Client: The target is a winged helix DNA-binding protein from Marinomonas.

Target sequence: MNEHKKLMKALQIAQNFGITSINQMIFFLEIAKTKEASLSIFDLASTDEATSAEYKSALGQFRKLSSGSKYRSRDGLGLAEYADLGINRRIRLTAEGKRLLKQLDETIL

Starting minibinder: MLTLRQARRWSIPRLRREMNAAMEDIYEFLRGDNGGEPAARRRFSRAMRRAATLRQVRNEKLAAQ

A model of the two together, with the target as the first chain:
């Protein structure tokens, strides 16, 4: 399968799980390719400031992949979740997120 | 960052070569365990966006044939 068709297939698989944009796909894969629950949203955003634009953008992306945002009337995809309740909460894939990753690995790798 | 305007100037054979190069960067990230490295994530995200642009332009050109 040529590389163009592999990307198209991967995007189709992701769409079945609710990922509709390249940015959602990128953020999902960045979470998926770290050690289990090793990163927080602060880590993914490369900042330690909760008021920064970088953190707010990453938090919005995480909410789209996880529980959604009531404030923005957006249902979440249930692909990611907080792994703990502590300060600098770590994130991980849900069972559904792991199913998507497996299908993507079978297609891309 | 590759734009649609820039990619539209390229031939289909060049779009294919550029796609293959972008996919190599994507595969490098996906095969490794360097997702904790900010520079690796930036390189990966750039390659993903580049691949999406190249795919869109290639589809446009093929549909015009």
């Amino acid at each position: 399968m040529n590389e163009h068709k592999k990307l198209m297939k991967a995007l189709q698989i992701a769409q079945n799980f609710g990922i509709t944009s390249i940015n959602q796909m990128i953020f999902f894969l960045e979470i998926a390719k770290t050690k289990e629950a090793s990163l927080s949203i602060f880590d993914l955003a490369s900042t330690d400031e909760a008021t920064s634009a970088e953190y707010k953008s990453a938090l919005g992306q995480f909410r789209k992949l996880s529980s959604g945002s009531k404030y923005r009337s957006r249902d979440g995809l249930g692909l990611a979740e907080y792994a703990d309740l502590g300060i600098n909460r770590r994130i991980r894939l849900t069972a559904e997120g792991k199913r998507l990753l497996k299908q993507l690995d079978e297609t891309i790798l | 960052m590759l734009t649609l305007r820039q990619a539209r100037r390229w031939s289909i054979p060049r779009l294919r070569r550029e796609m293959n190069a972008a996919m190599e960067d994507i595969y490098e990230f996906l095969r490794g365990d360097n997702g904790g490295e900010p520079a690796a994530r930036r390189r990966f995200s750039r390659a993903m966006r580049r691949a999406a642009t190249l795919r869109q332009v290639r589809n446009e050109k093929l549909a015009a044939q």

Consultant: Every structure and every shift in binding here is computed, not measured.

Client: The first step is M19N, in binder helix 2, where Met19 rests against target Glu3 and His4. How does it fare?

Consultant: It ranks far worse than the start, with no reliable bound arrangement. Short, polar asparagine probably cannot supply methionine's flexible, nonpolar packing.

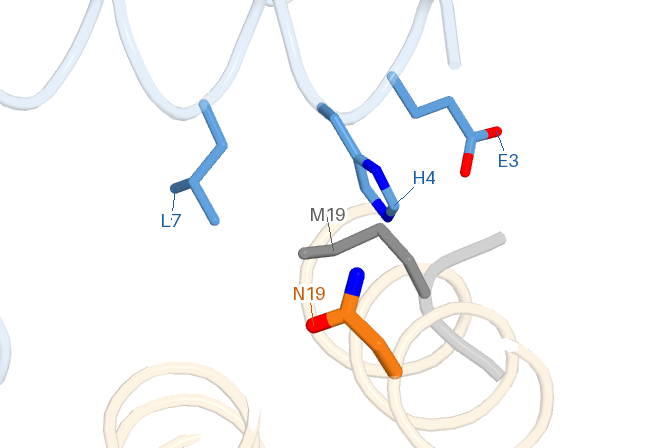
M19N beside target Glu3, His4 and Leu7, with the old side chain gray, the new one orange and the target blue. Each close-up shows one of several predicted models, with close polar atoms joined by dashes; only those that persist from model to model count as bonds in the text.

Client: What about R55S, in helix 3? Binder Arg55 lies against target Leu7 and Met8.

Consultant: That ranks better and becomes the current lead. Ser55 trades those contacts for a hydrogen bond to target His4. A small side chain may fit here more easily than arginine.

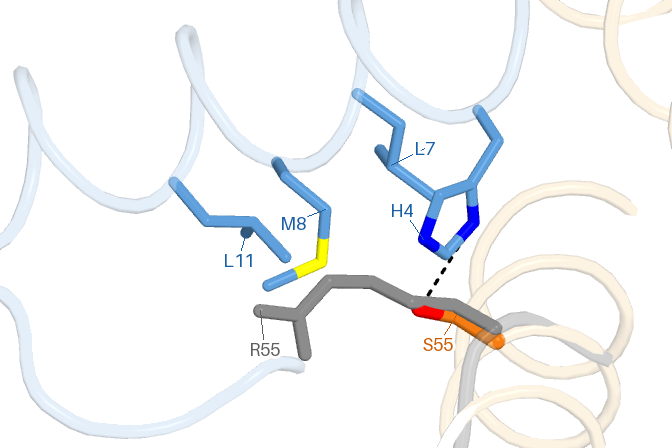
R55S near target His4, Leu7 and Met8.

Client: And L30W? In helix 2, binder Leu30 touches target Leu29, Lys33 and Ile108, and its backbone hydrogen-bonds to that lysine.

Consultant: The ranking hardly moves, so leucine stays. Tryptophan keeps those contacts, reaches target Leu104 and Leu109, and hydrogen-bonds to Asp105. Binder Phe44 loses target Glu30, perhaps offsetting the gains.

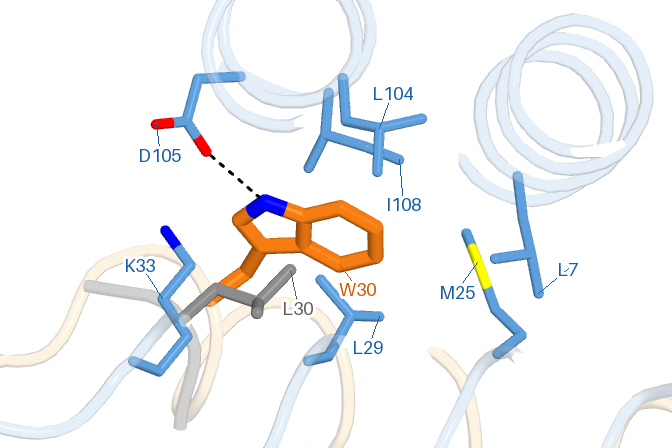
L30W among target Leu29, Lys33, Asp105 and Ile108.

Client: A52V enlarges a helix 3 alanine that touches target Ile22. What happens?

Consultant: It is predicted to be harmless but no better, and is not kept. Valine meets the same isoleucine, suggesting room for either small nonpolar residue.

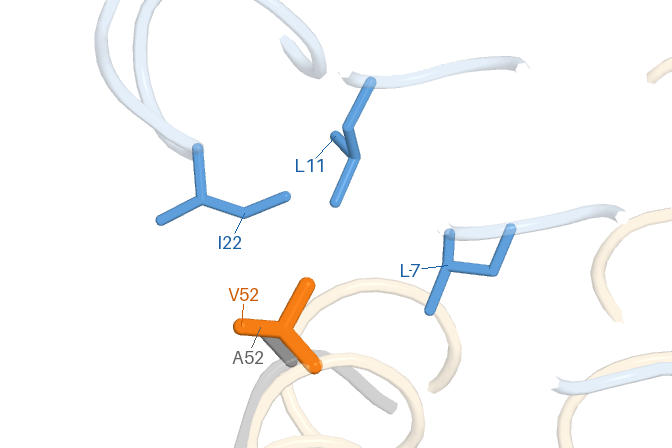
A52V near target Leu7, Leu11 and Ile22.

Client: Next come F29N, R41N and R58H together. Binder Phe29 touches target Lys33, and binder Arg58 touches target His4. Binder Arg41, in helix 3, lies along target Glu30 and Leu44 and hydrogen-bonds to the Asp43 backbone.

Consultant: The predicted effect is strongly negative, and no dependable complex emerges. Losing two large packing side chains could be responsible, but this step cannot separate the replacements.

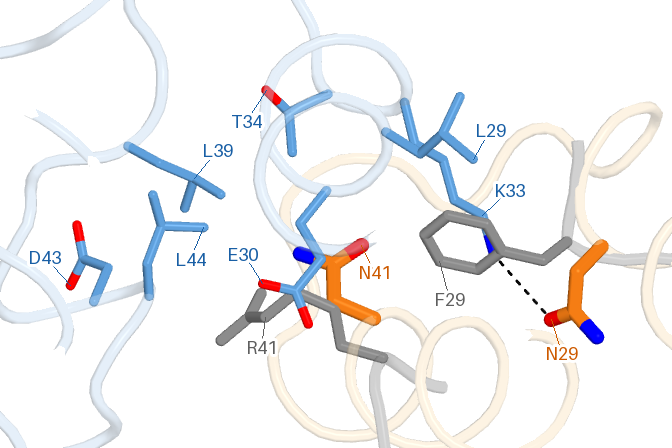
R41N and F29N near target Glu30, Lys33, Asp43 and Leu44.

Client: What if R58L alone changes that helix 3 arginine against target His4?

Consultant: It is predicted to be helpful and joins the current lead. Leu58 still touches the histidine, which gains a hydrogen bond from binder Asn59. Leucine may cover the ring while leaving its neighbor room to bond.

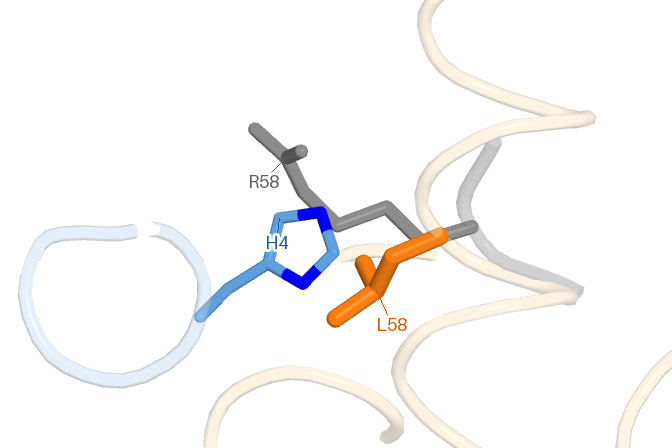
R58L beside target His4.

Client: How about M23Q, R41H and N59H? Binder Met23 touches target Glu3, while binder Arg41 and Asn59 make the contacts just described.

Consultant: The trio ranks far worse. Binder Gln23 keeps target Glu3 and bonds to its backbone, but binder His41 retains only target Glu30, and binder His59 has no stable partner. The lost hydrogen bonds and packing plausibly matter, though no single replacement can be blamed.

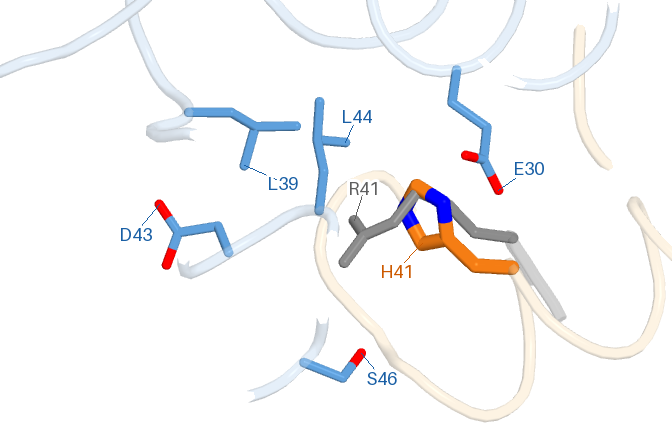
R41H near target Glu30, Asp43 and Leu44.

Client: G35W replaces a binder loop glycine that only grazes target Lys33, Thr34 and Leu39. What is predicted?

Consultant: A large negative effect. Tryptophan leans on target Lys33 and Thr34, but binder Leu30 loses target Leu29 and Ile108. The bulky ring seems to pry nearby nonpolar surfaces apart.

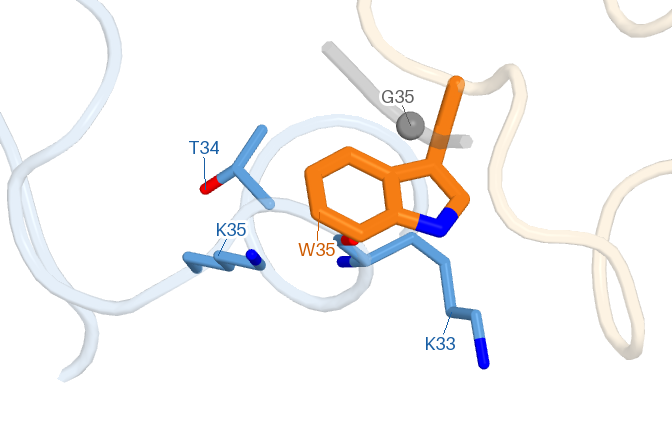
G35W beside target Lys33, Thr34 and Lys35.

Client: And R41K by itself, changing the arginine that meets target Glu30, Asp43 and Leu44?

Consultant: It ranks far worse despite keeping the charge. Lysine hydrogen-bonds to target Ser46 and the Asp43 and Leu44 backbones, but no longer packs against Glu30 or Leu44. Arginine's broad, flat end probably provides a fit that charge alone cannot.

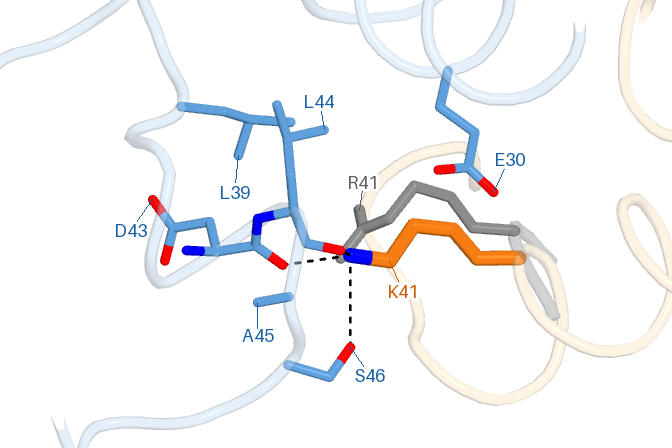
R41K near target Glu30, Asp43, Leu44 and Ser46.

Client: The next step combines M19K, S45Y and L58N. Binder Met19 now touches target Glu3, His4 and Leu7; binder Ser45 and Leu58 touch target Ile26 and His4, respectively.

Consultant: Together they are predicted to be very harmful, leaving no trustworthy placement on the target. Another polar residue at position 19 is a suspect, given M19N, but either companion could contribute.

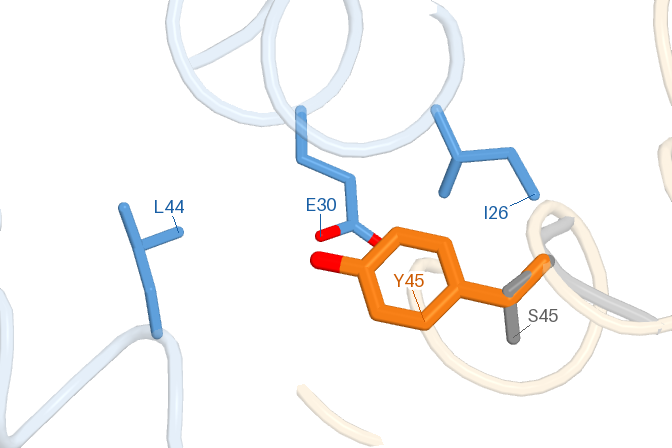
S45Y laid onto the earlier design's pose, near target Ile26, Glu30 and Leu44.

Client: What of A51K? This helix 3 alanine just brushes target Leu7.

Consultant: It ranks far below the current lead. Lysine presses against that leucine, the binder shifts, and binder Ala52 loses target Ile22. A long, charged side chain apparently suits this nonpolar patch poorly.

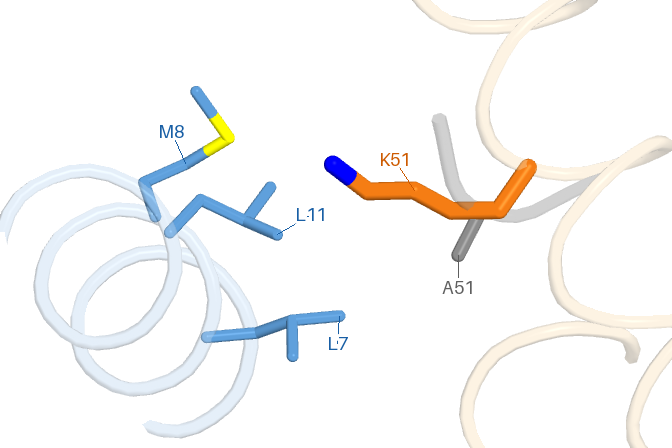
A51K near target Leu7, Met8 and Leu11.

Client: And L62E, farther along helix 3, where the leucine scarcely reaches target His4?

Consultant: The predicted effect is neutral, so leucine remains. Glutamate hydrogen-bonds to the histidine while binder Ser55 stops doing so, perhaps an even exchange.

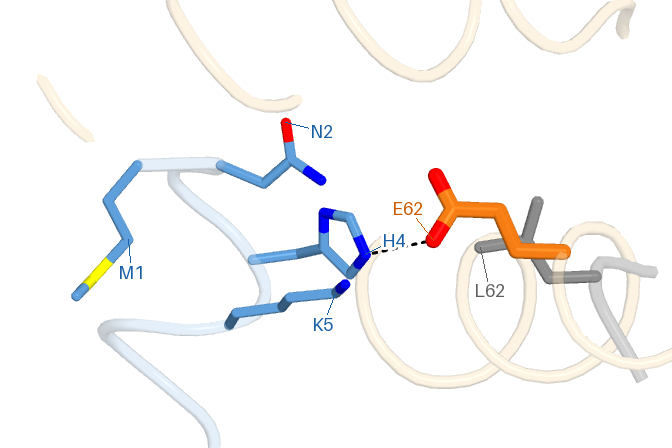
L62E near target Asn2, His4 and Lys5.

Client: Now take R16H, Y27R and R49I. In helix 2, binder Arg16 grazes target Met1, and binder Tyr27 touches target Ile108 and hydrogen-bonds to Glu3. In helix 3, binder Arg49 touches target Ile26 and hydrogen-bonds to Asn23.

Consultant: This combination ranks better and becomes the current lead. Binder Arg27 forms a salt bridge with target Glu3, bonds to the Ile108 backbone and lies against Ile108 and Leu109, though near the like-charged Lys6. Binder Ile49 keeps only target Ile26, and binder His16 makes little contact. The charge pairing and the nonpolar match are plausible contributors, but neither is isolated.

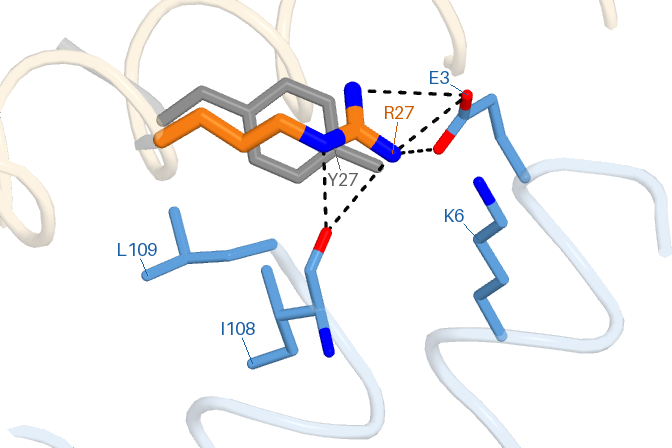
Y27R among target Glu3, Lys6, Ile108 and Leu109.

Client: What about H16R, S45R and N59S? Binder His16 skims target Asn2 and His4, binder Ser45 now skims target Ile26 and Glu30, and binder Asn59 bonds to target His4.

Consultant: They rank level with the current lead and are dropped. Binder Arg45 meets target Ile26 and forms a salt bridge with Glu30, while the other two behave as before. Binder Arg41 loses a hydrogen bond to target Ser46, possibly cancelling the gain.

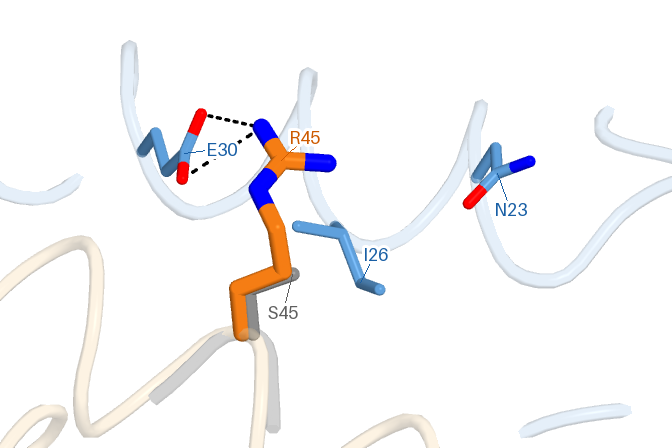
S45R near target Asn23, Ile26 and Glu30.

Client: Suppose S45R comes with R27K and G35A instead. Binder Arg27 pairs with target Glu3, and binder Gly35 now shares a backbone hydrogen bond with target Lys33.

Consultant: The set is predicted to be harmless, without earning a place. Binder Lys27 keeps the salt bridge but not the bond to target Ile108. Binder Ala35 touches target Lys33 and Thr34, and binder Arg45 again pairs with target Glu30. Either positive residue seems acceptable at 27, and the loop appears to tolerate a methyl group.

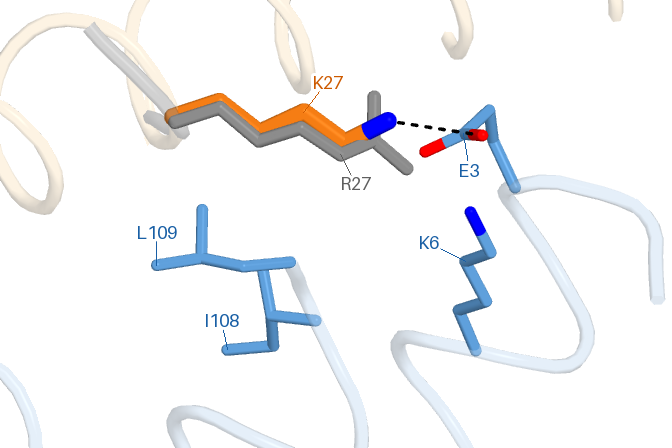
R27K among target Glu3, Lys6, Ile108 and Leu109.

Client: And S55A, where the binder serine hydrogen-bonds to target His4?

Consultant: It ranks about the same, so serine stays. Alanine nestles against target His4 and Met8, suggesting that small size matters more here than the hydrogen bond.

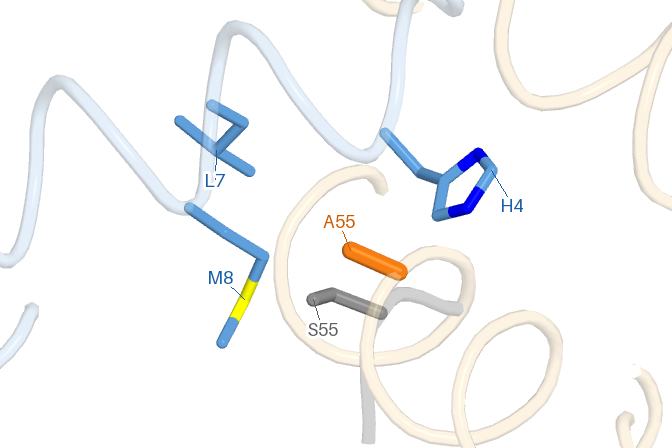
S55A near target His4, Leu7 and Met8.

Client: Which design comes out best overall?

Consultant: The one carrying R16H, Y27R, R49I, R55S and R58L. It ranks far better than the start, and its interface is predicted with confidence.

Its sequence: MLTLRQARRWSIPRLHREMNAAMEDIREFLRGDNGGEPAARRRFSRAMIRAATLSQVLNEKLAAQ

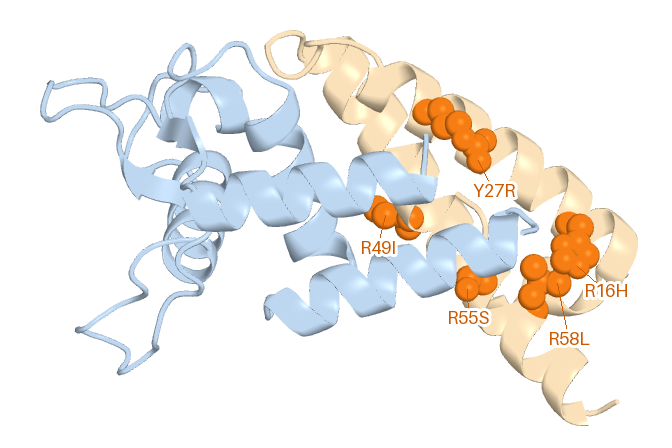
The final complex, with the target pale blue, the binder pale orange and side chains changed from the start as orange spheres.

Client: So what does this target want from a binder?

Consultant: Around target Glu3, His4 and Leu7, the predictions favor nonpolar packing from binder Met19, Met23 and Leu58, a small residue at 55 and probably a hydrogen-bonding one at 59. A long, positive side chain at 27 suits target Glu3, although it appears only in combined replacements.

Binder Phe29, Leu30, Phe44, Met48, Ile49 and Ala52 supply a nonpolar face for the target helix running through Ile22, Ile26 and Lys33, though most are never varied alone. At binder position 41, the predictions favor arginine, even over lysine.

They disfavor polar replacements at 19, a bulky ring at 35 and a long, charged residue at 51. Extra contacts from larger residues at 30 or 45 bring no clear predicted gain.